# Refining a nanobody against holo-[acyl-carrier-protein] synthase

Our target was bacterial holo-[acyl-carrier-protein] synthase, the enzyme that attaches the phosphopantetheine arm to acyl carrier protein. The site was a largely helical surface mixing hydrophobic and charged side chains.

The target sequence: MLTENNLFIGTDIVEIERIKHSIHNYGVKFLEKIFTPIEIKYCYDKKNCYLHFAGRFAAKESIKKAIFSSKIINQIDFRSIEIVNDSHGVPVVRVNETLKIKNSQLSISHEKKYAVAFALLTI

The starting nanobody: QVQLQESGGGLVQPGGSLRLSCAASGDVSSIFLQGWYRQSPGKQRELVATILIPAGGDHVYSVKGRFTISRENAKNAWYLQMNSLKPEDTGVYYCHAAFLSSGESWGQGTQVTVSS

Folding the sequences together gives this model.
Amino acid sequence: MLTENNLFIGTDIVEIERIKHSIHNYGVKFLEKIFTPIEIKYCYDKKNCYLHFAGRFAAKESIKKAIFSSKIINQIDFRSIEIVNDSHGVPVVRVNETLKIKNSQLSISHEKKYAVAFALLTI
Amino acid sequence: QVQLQESGGGLVQPGGSLRLSCAASGDVSSIFLQGWYRQSPGKQRELVATILIPAGGDHVYSVKGRFTISRENAKNAWYLQMNSLKPEDTGVYYCHAAFLSSGESWGQGTQVTVSS
Repeated sequence: MLTENNLFIGTDIVEIERIKHSIHNYGVKFLEKIFTPIEIKYCYDKKNCYLHFAGRFAAKESIKKAIFSSKIINQIDFRSIEIVNDSHGVPVVRVNETLKIKNSQLSISHEKKYAVAFALLTI
Repeated sequence: QVQLQESGGGLVQPGGSLRLSCAASGDVSSIFLQGWYRQSPGKQRELVATILIPAGGDHVYSVKGRFTISRENAKNAWYLQMNSLKPEDTGVYYCHAAFLSSGESWGQGTQVTVSS
């Protein structure tokens, strides 16, 4: 079934305190290893910035898992996956054009302690 | 550009306290991460404490139970309160700032010596 071979999913759940501890333990090295400057500014401008950093991290992990399930590559840098929000606040995935991803859908949800993300890629 | 200057270091007996201050000059509005590093004799520089500075408000974080990092928005300053000091805390303490543009700035360092 050709259409069934083109859909790949990924999900991830992140404890917000884990992100906070990583920032406290590694400082700017952690942030710049994982997030793009655009993502850092977006999350920093939010009142609960740790929650938004955790959501972005979960989103990037979800996208990585979906990409790895497709077997087009087996390693991708966190910063080569960029999550931005459109004018309606919907998260949009930006990745290297060489991956030839036809479509992507991303959902991020938060609670007091956790962020969770779900990614669906068409390749 | 941002320049950082530490103050408040010195000689203190074990069990004593010190409060380090970092004064920032220049465009401090671009700073998103403020912190303190230390370099002990014979060791590499290590992160002591850091905070993400969201817009507005003063913030206090306790690190290792003996140290507290705080900031004072009105003065463009942040502080490291060090209590119950031990000889192992001896070293040069550097204030540190990271910018949204991916740059960093460092102070010149202030000596903290904890000995009997």

Numbering runs sequentially along each chain, without an antibody scheme. All structures and binding effects were computed, and none was measured.

## 1. Position 53

We began with I to L at position 53 in CDR2, whose backbone hydrogen-bonded to target Y44. Predicted binding was on a par with the starting design, which remained the current lead. Leucine kept the bond and also leaned against Y44, to no evident benefit.

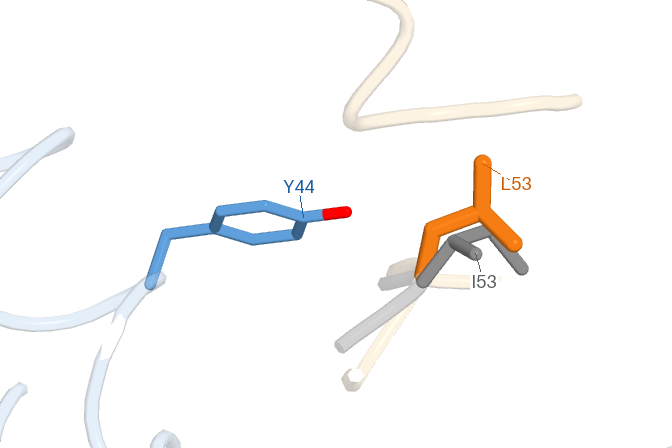
I to L at position 53 beside target Y44, with the old side chain gray, the new one orange and target residues blue. Dashes in these pictures mark polar contacts in a single prediction; the discussion ignores those that don't recur across predictions.

## 2. Positions 52 and 54

Next came L to R at position 52 and P to V at position 54. The leucine nestled among target I23, Y44, C49, Y50 and F53, while the proline grazed Y44. The pair sharply lowered predicted affinity, and the complex could not be modelled reliably. A charge in that hydrophobic patch was a plausible cause, though neither substitution was tested alone.

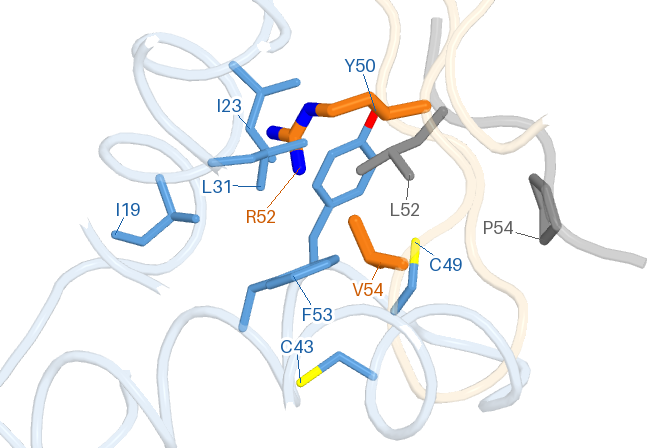
L to R at position 52 and P to V at position 54, overlaid on the earlier pose near target I23, C49, Y50 and F53.

## 3. Positions 52 and 53

We then combined L to S at position 52, facing that same patch, with I to L at position 53, beside target Y44. The prediction classed this as strongly affinity-reducing, with no dependable pose. Since the second substitution was neutral alone, the small, polar serine was probably responsible.

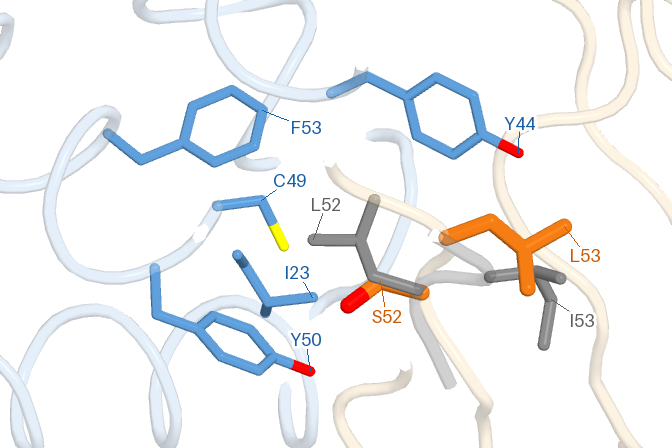
L to S at position 52 and I to L at position 53, overlaid on the earlier pose near target I23, Y44 and Y50.

## 4. Position 32

In CDR1, we tried F to W at position 32, where phenylalanine lay against target L31, I40 and Y44. For predicted binding, this was very harmful. The binder's placement became uncertain, perhaps because the larger ring did not fit.

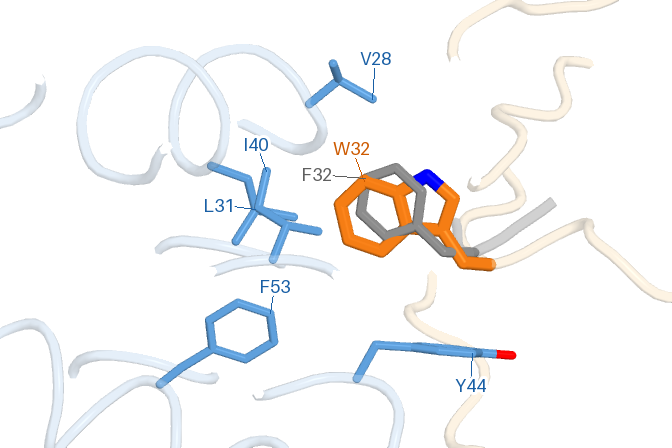
F to W at position 32, near target L31, I40 and Y44.

## 5. Position 52

This step was L to V at position 52, in the patch around target I23 and Y50. Engagement was expected to be severely impaired, and no trustworthy pose emerged. Valine is hydrophobic too, so leucine's reach and shape seemed to matter.

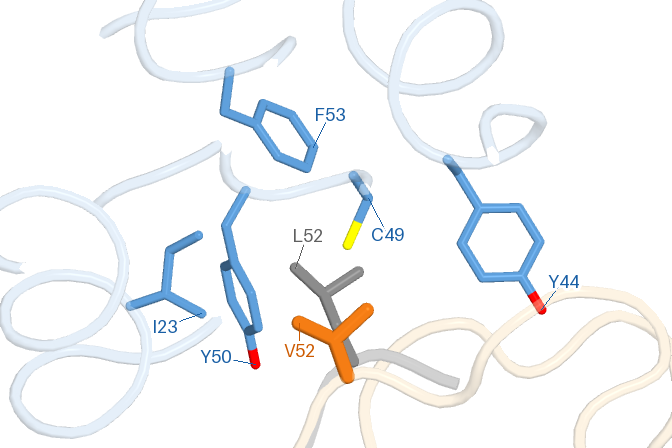
L to V at position 52, near target I23, Y44, C49, Y50 and F53.

## 6. Position 98

In CDR3, we made A to L at position 98, which touched target V28. The computed result was a large loss relative to the current lead. With no reliable complex to inspect, we could only suspect crowding.

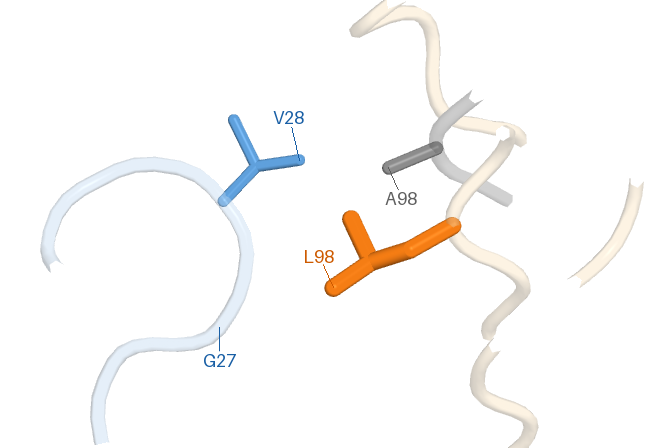
A to L at position 98, near target G27 and V28.

## 7. Position 50

Back in CDR2 came T to L at position 50, where threonine rested against target H24. This greatly lowered predicted affinity and left the pose unresolved. Leucine may have been too bulky, or the hydroxyl may have been missed.

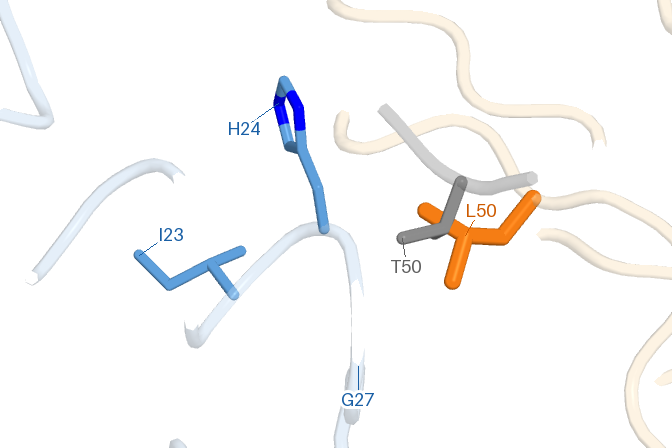
T to L at position 50, near target I23, H24 and G27.

## 8. Position 53

We next tried I to A at position 53, with its backbone bond to target Y44. The prediction was affinity-enhancing, and this variant became the current lead. Alanine only brushed Y44, but binder P54 now pressed against that ring, and binder D58 formed a salt bridge with target K20. Binder L47 lost touch with target N25. Shedding bulk, which leucine had not done, may have let the loop settle better.

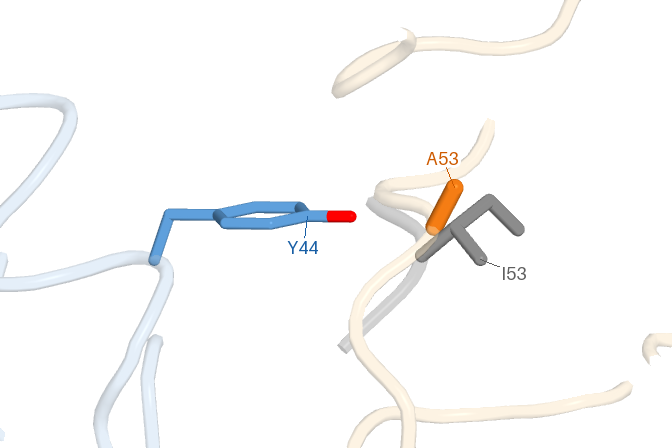
I to A at position 53, beside target Y44.

## 9. Position 58

Then came D to W at position 58, the CDR2 partner of target K20. This was harmful to predicted binding. Tryptophan lay against target Y50, and binder L52 picked up target C49, but these contacts apparently did not repay the lost salt bridge.

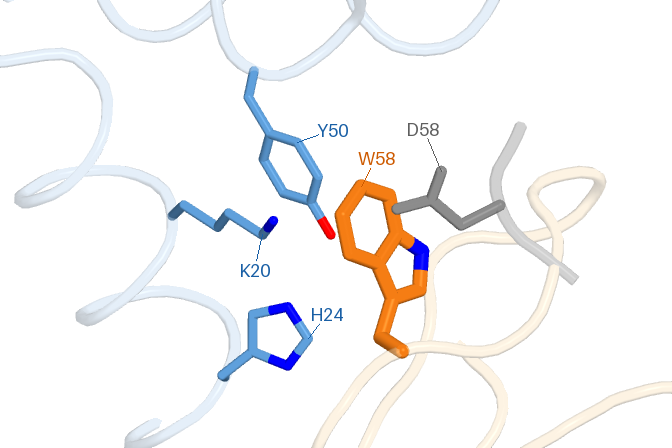
D to W at position 58 near target K20, H24 and Y50, with the old binder overlaid on the new pose.

## 10. Positions 31 and 100

We paired I to G at position 31 in CDR1, whose backbone bonded to target Y44, with L to I at position 100 in CDR3, which touched target K41. Engagement was expected to be badly impaired. Glycine kept the bond and isoleucine met target I40, but the pose shifted. Despite new contacts elsewhere, binder F32 lost target I40, and binder L33 lost target V28 and L31. That disruption could have come from either substitution.

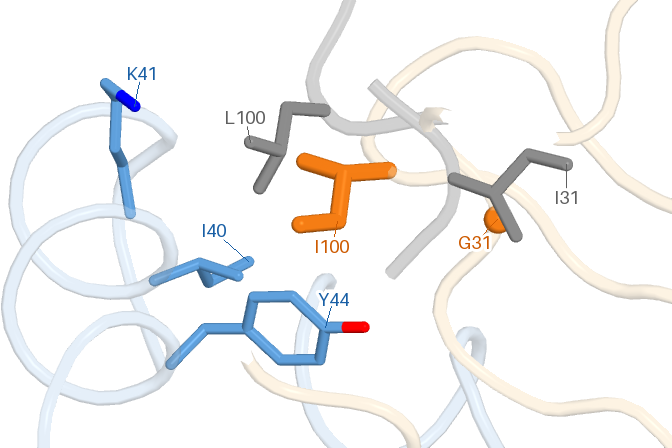
I to G at position 31 and L to I at position 100, near target I40, K41 and Y44.

## 11. Position 58

Now we tried D to Y at position 58, again replacing the partner of target K20. The computed result was a loss against the current lead. Tyrosine found no stable contact, although binder L47 and L52 gained target N25 and C49, respectively. Both aromatic replacements thus suggested that the negative charge was useful in this design.

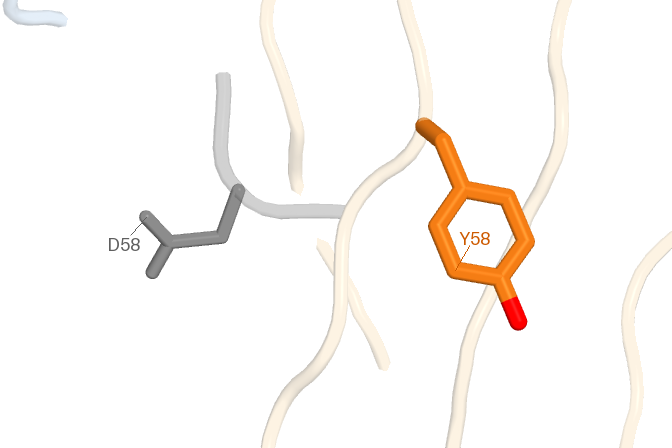
D to Y at position 58, with the old binder overlaid on the new pose and no target residue near enough to draw.

## 12. Positions 54 and 100

This step joined P to K at position 54, which lay against target Y44, with L to F at position 100, which touched target K41. The pair raised predicted affinity and became the current lead. Lysine hydrogen-bonded to the backbone of target Y44 and K46 while lying along Y44 and C49. Phenylalanine spanned target I40, K41 and Y44. The bond from binder I31 to Y44 disappeared, and one from binder K75 appeared. Either the amine reaching backbone carbonyls or the broader ring could explain the gain.

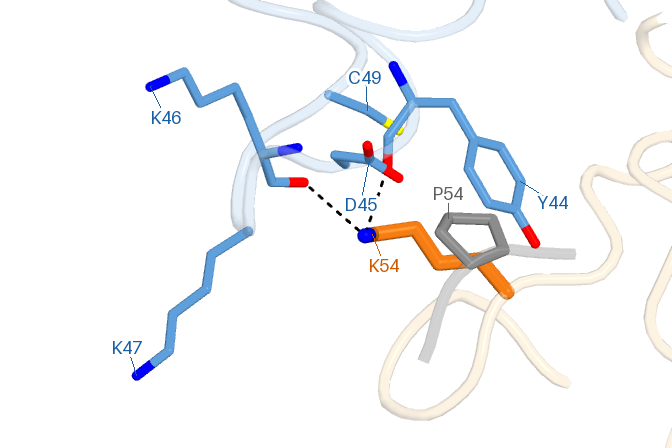
P to K at position 54, near target Y44, K46 and C49.

## 13. Position 52

We returned for L to N at position 52, where leucine now rested against target Y50. The prediction was strongly affinity-reducing, without a credible pose. Asparagine is roughly leucine's size, so its polarity probably suited the patch poorly.

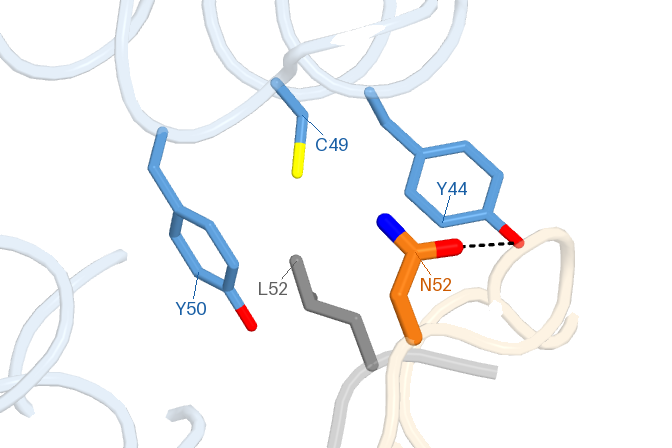
L to N at position 52, near target Y44, C49 and Y50.

## 14. Position 104

In CDR3 came E to H at position 104. The glutamate skimmed target V28 and, in the starting design, had sat near the like-charged target E32. For predicted binding this was beneficial, giving us a new current lead. Histidine rested on V28 and hydrogen-bonded to E32, plausibly turning repulsion into attraction. Binder V60 took over from Y61 against target H24. Binder F32 lost target L31, and the salt bridge from binder D58 also went, so it was apparently not indispensable.

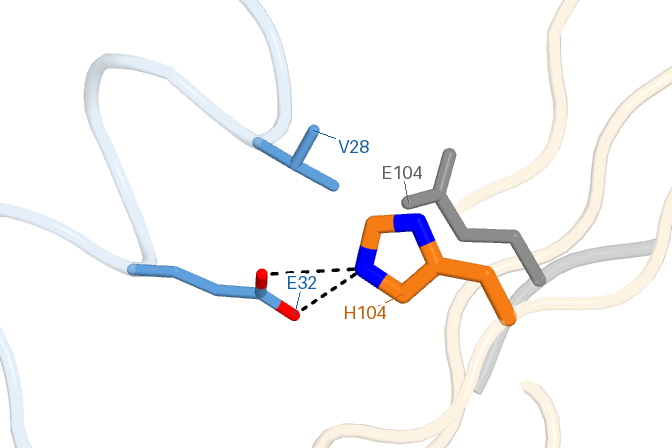
E to H at position 104, near target V28 and E32.

## 15. Positions 33 and 53

We combined L to Q at position 33 in CDR1, which covered target G27, V28 and L31, with A to K at position 53, whose backbone was again bonded to target Y44. Engagement was expected to be greatly impaired. Glutamine stayed against G27 and V28 and bonded to the V28 backbone, but lost L31, while lysine only grazed Y44. Lost hydrophobic contact or restored bulk at position 53 might have been responsible.

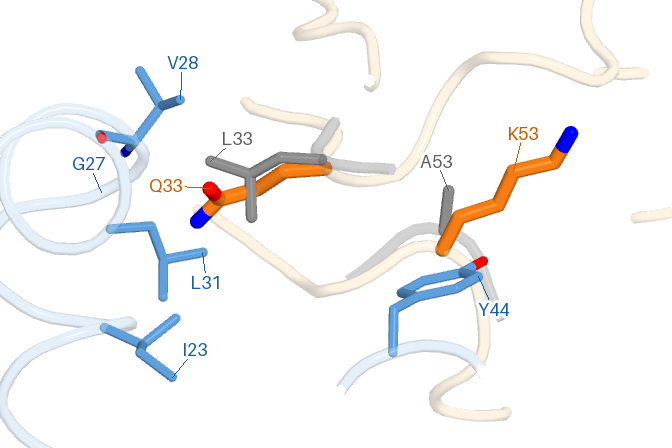
L to Q at position 33 and A to K at position 53, near target G27, V28, L31 and Y44.

## 16. Position 54

Next was K to R at position 54, where lysine lay along target Y44 and bonded to the backbone of Y44 and K46. The computed result was parity, so we kept lysine. Arginine preserved those contacts, added a backbone bond to target K47 and touched C49. Either long, positive side chain seemed to serve.

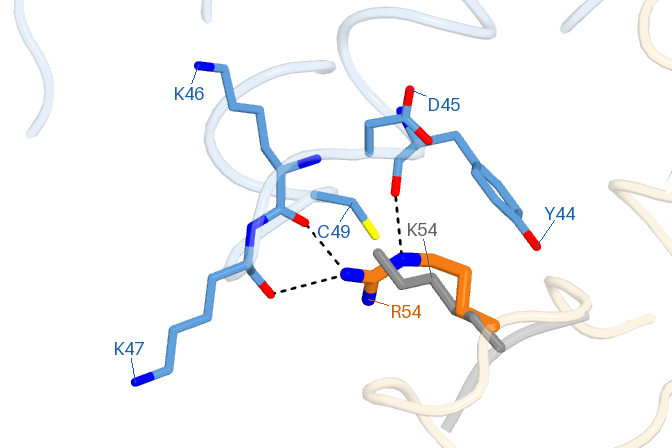
K to R at position 54, near target Y44, K46, K47 and C49.

## 17. Positions 50 and 102

Here we made T to Q at position 50, which touched target H24, and S to N at position 102 in CDR3, which skimmed target E32 and P37. Together they sharply lowered predicted affinity. Glutamine bonded to the backbone of target G27 and V28, while asparagine stayed peripheral. Binder D58 regained its salt bridge, but positions 50 and 60 both lost H24. As with leucine, a larger residue at position 50 may have fitted poorly, though it was not isolated here.

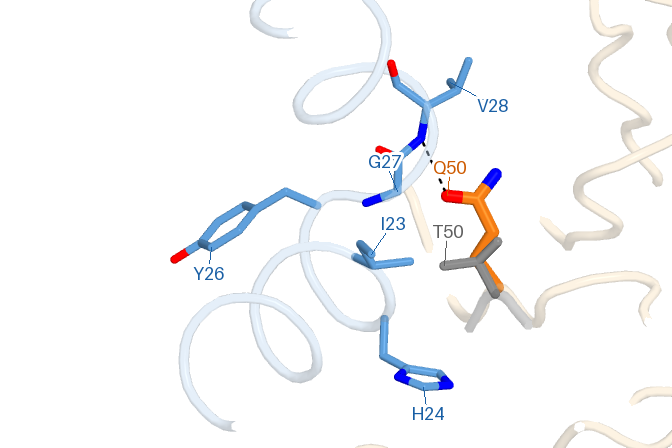
T to Q at position 50, near target H24, G27 and V28.

## What the predictions favored

The best design came from step 14 and carried A53, K54, F100 and H104. Its predicted binding was far better than at the start, with a confidently modelled interface.

Its sequence: QVQLQESGGGLVQPGGSLRLSCAASGDVSSIFLQGWYRQSPGKQRELVATILAKAGGDHVYSVKGRFTISRENAKNAWYLQMNSLKPEDTGVYYCHAAFFSSGHSWGQGTQVTVSS

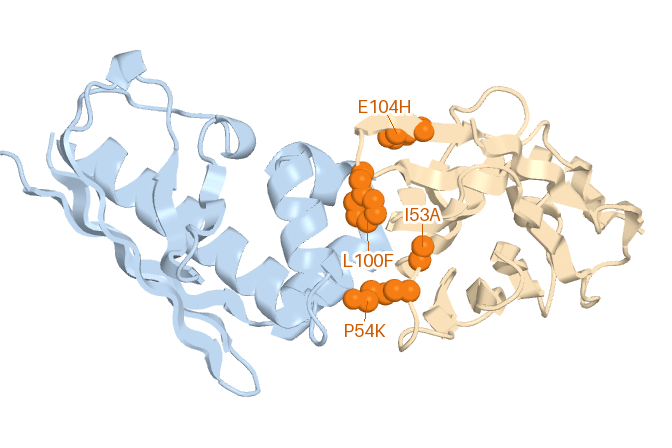
The final complex, with the target pale blue, the binder pale orange and the changed side chains as orange spheres.

The predictions favored a hydrophobic core of binder F32 against target I40 and Y44, L33 against target G27, V28 and L31, and L52 against target Y50. Around target Y44, they favored a small residue at position 53 and a long, positive one at position 54, the latter introduced together with phenylalanine at position 100. Near target E32, they preferred histidine to an acid at position 104.

They disfavored extra bulk at positions 32, 50 and 98, aromatics in place of the acid at position 58, and every replacement tried for binder L52. Extra hydrogen bonds alone did not ensure better predicted binding: the successful variants kept the hydrophobic core and adjusted its edges.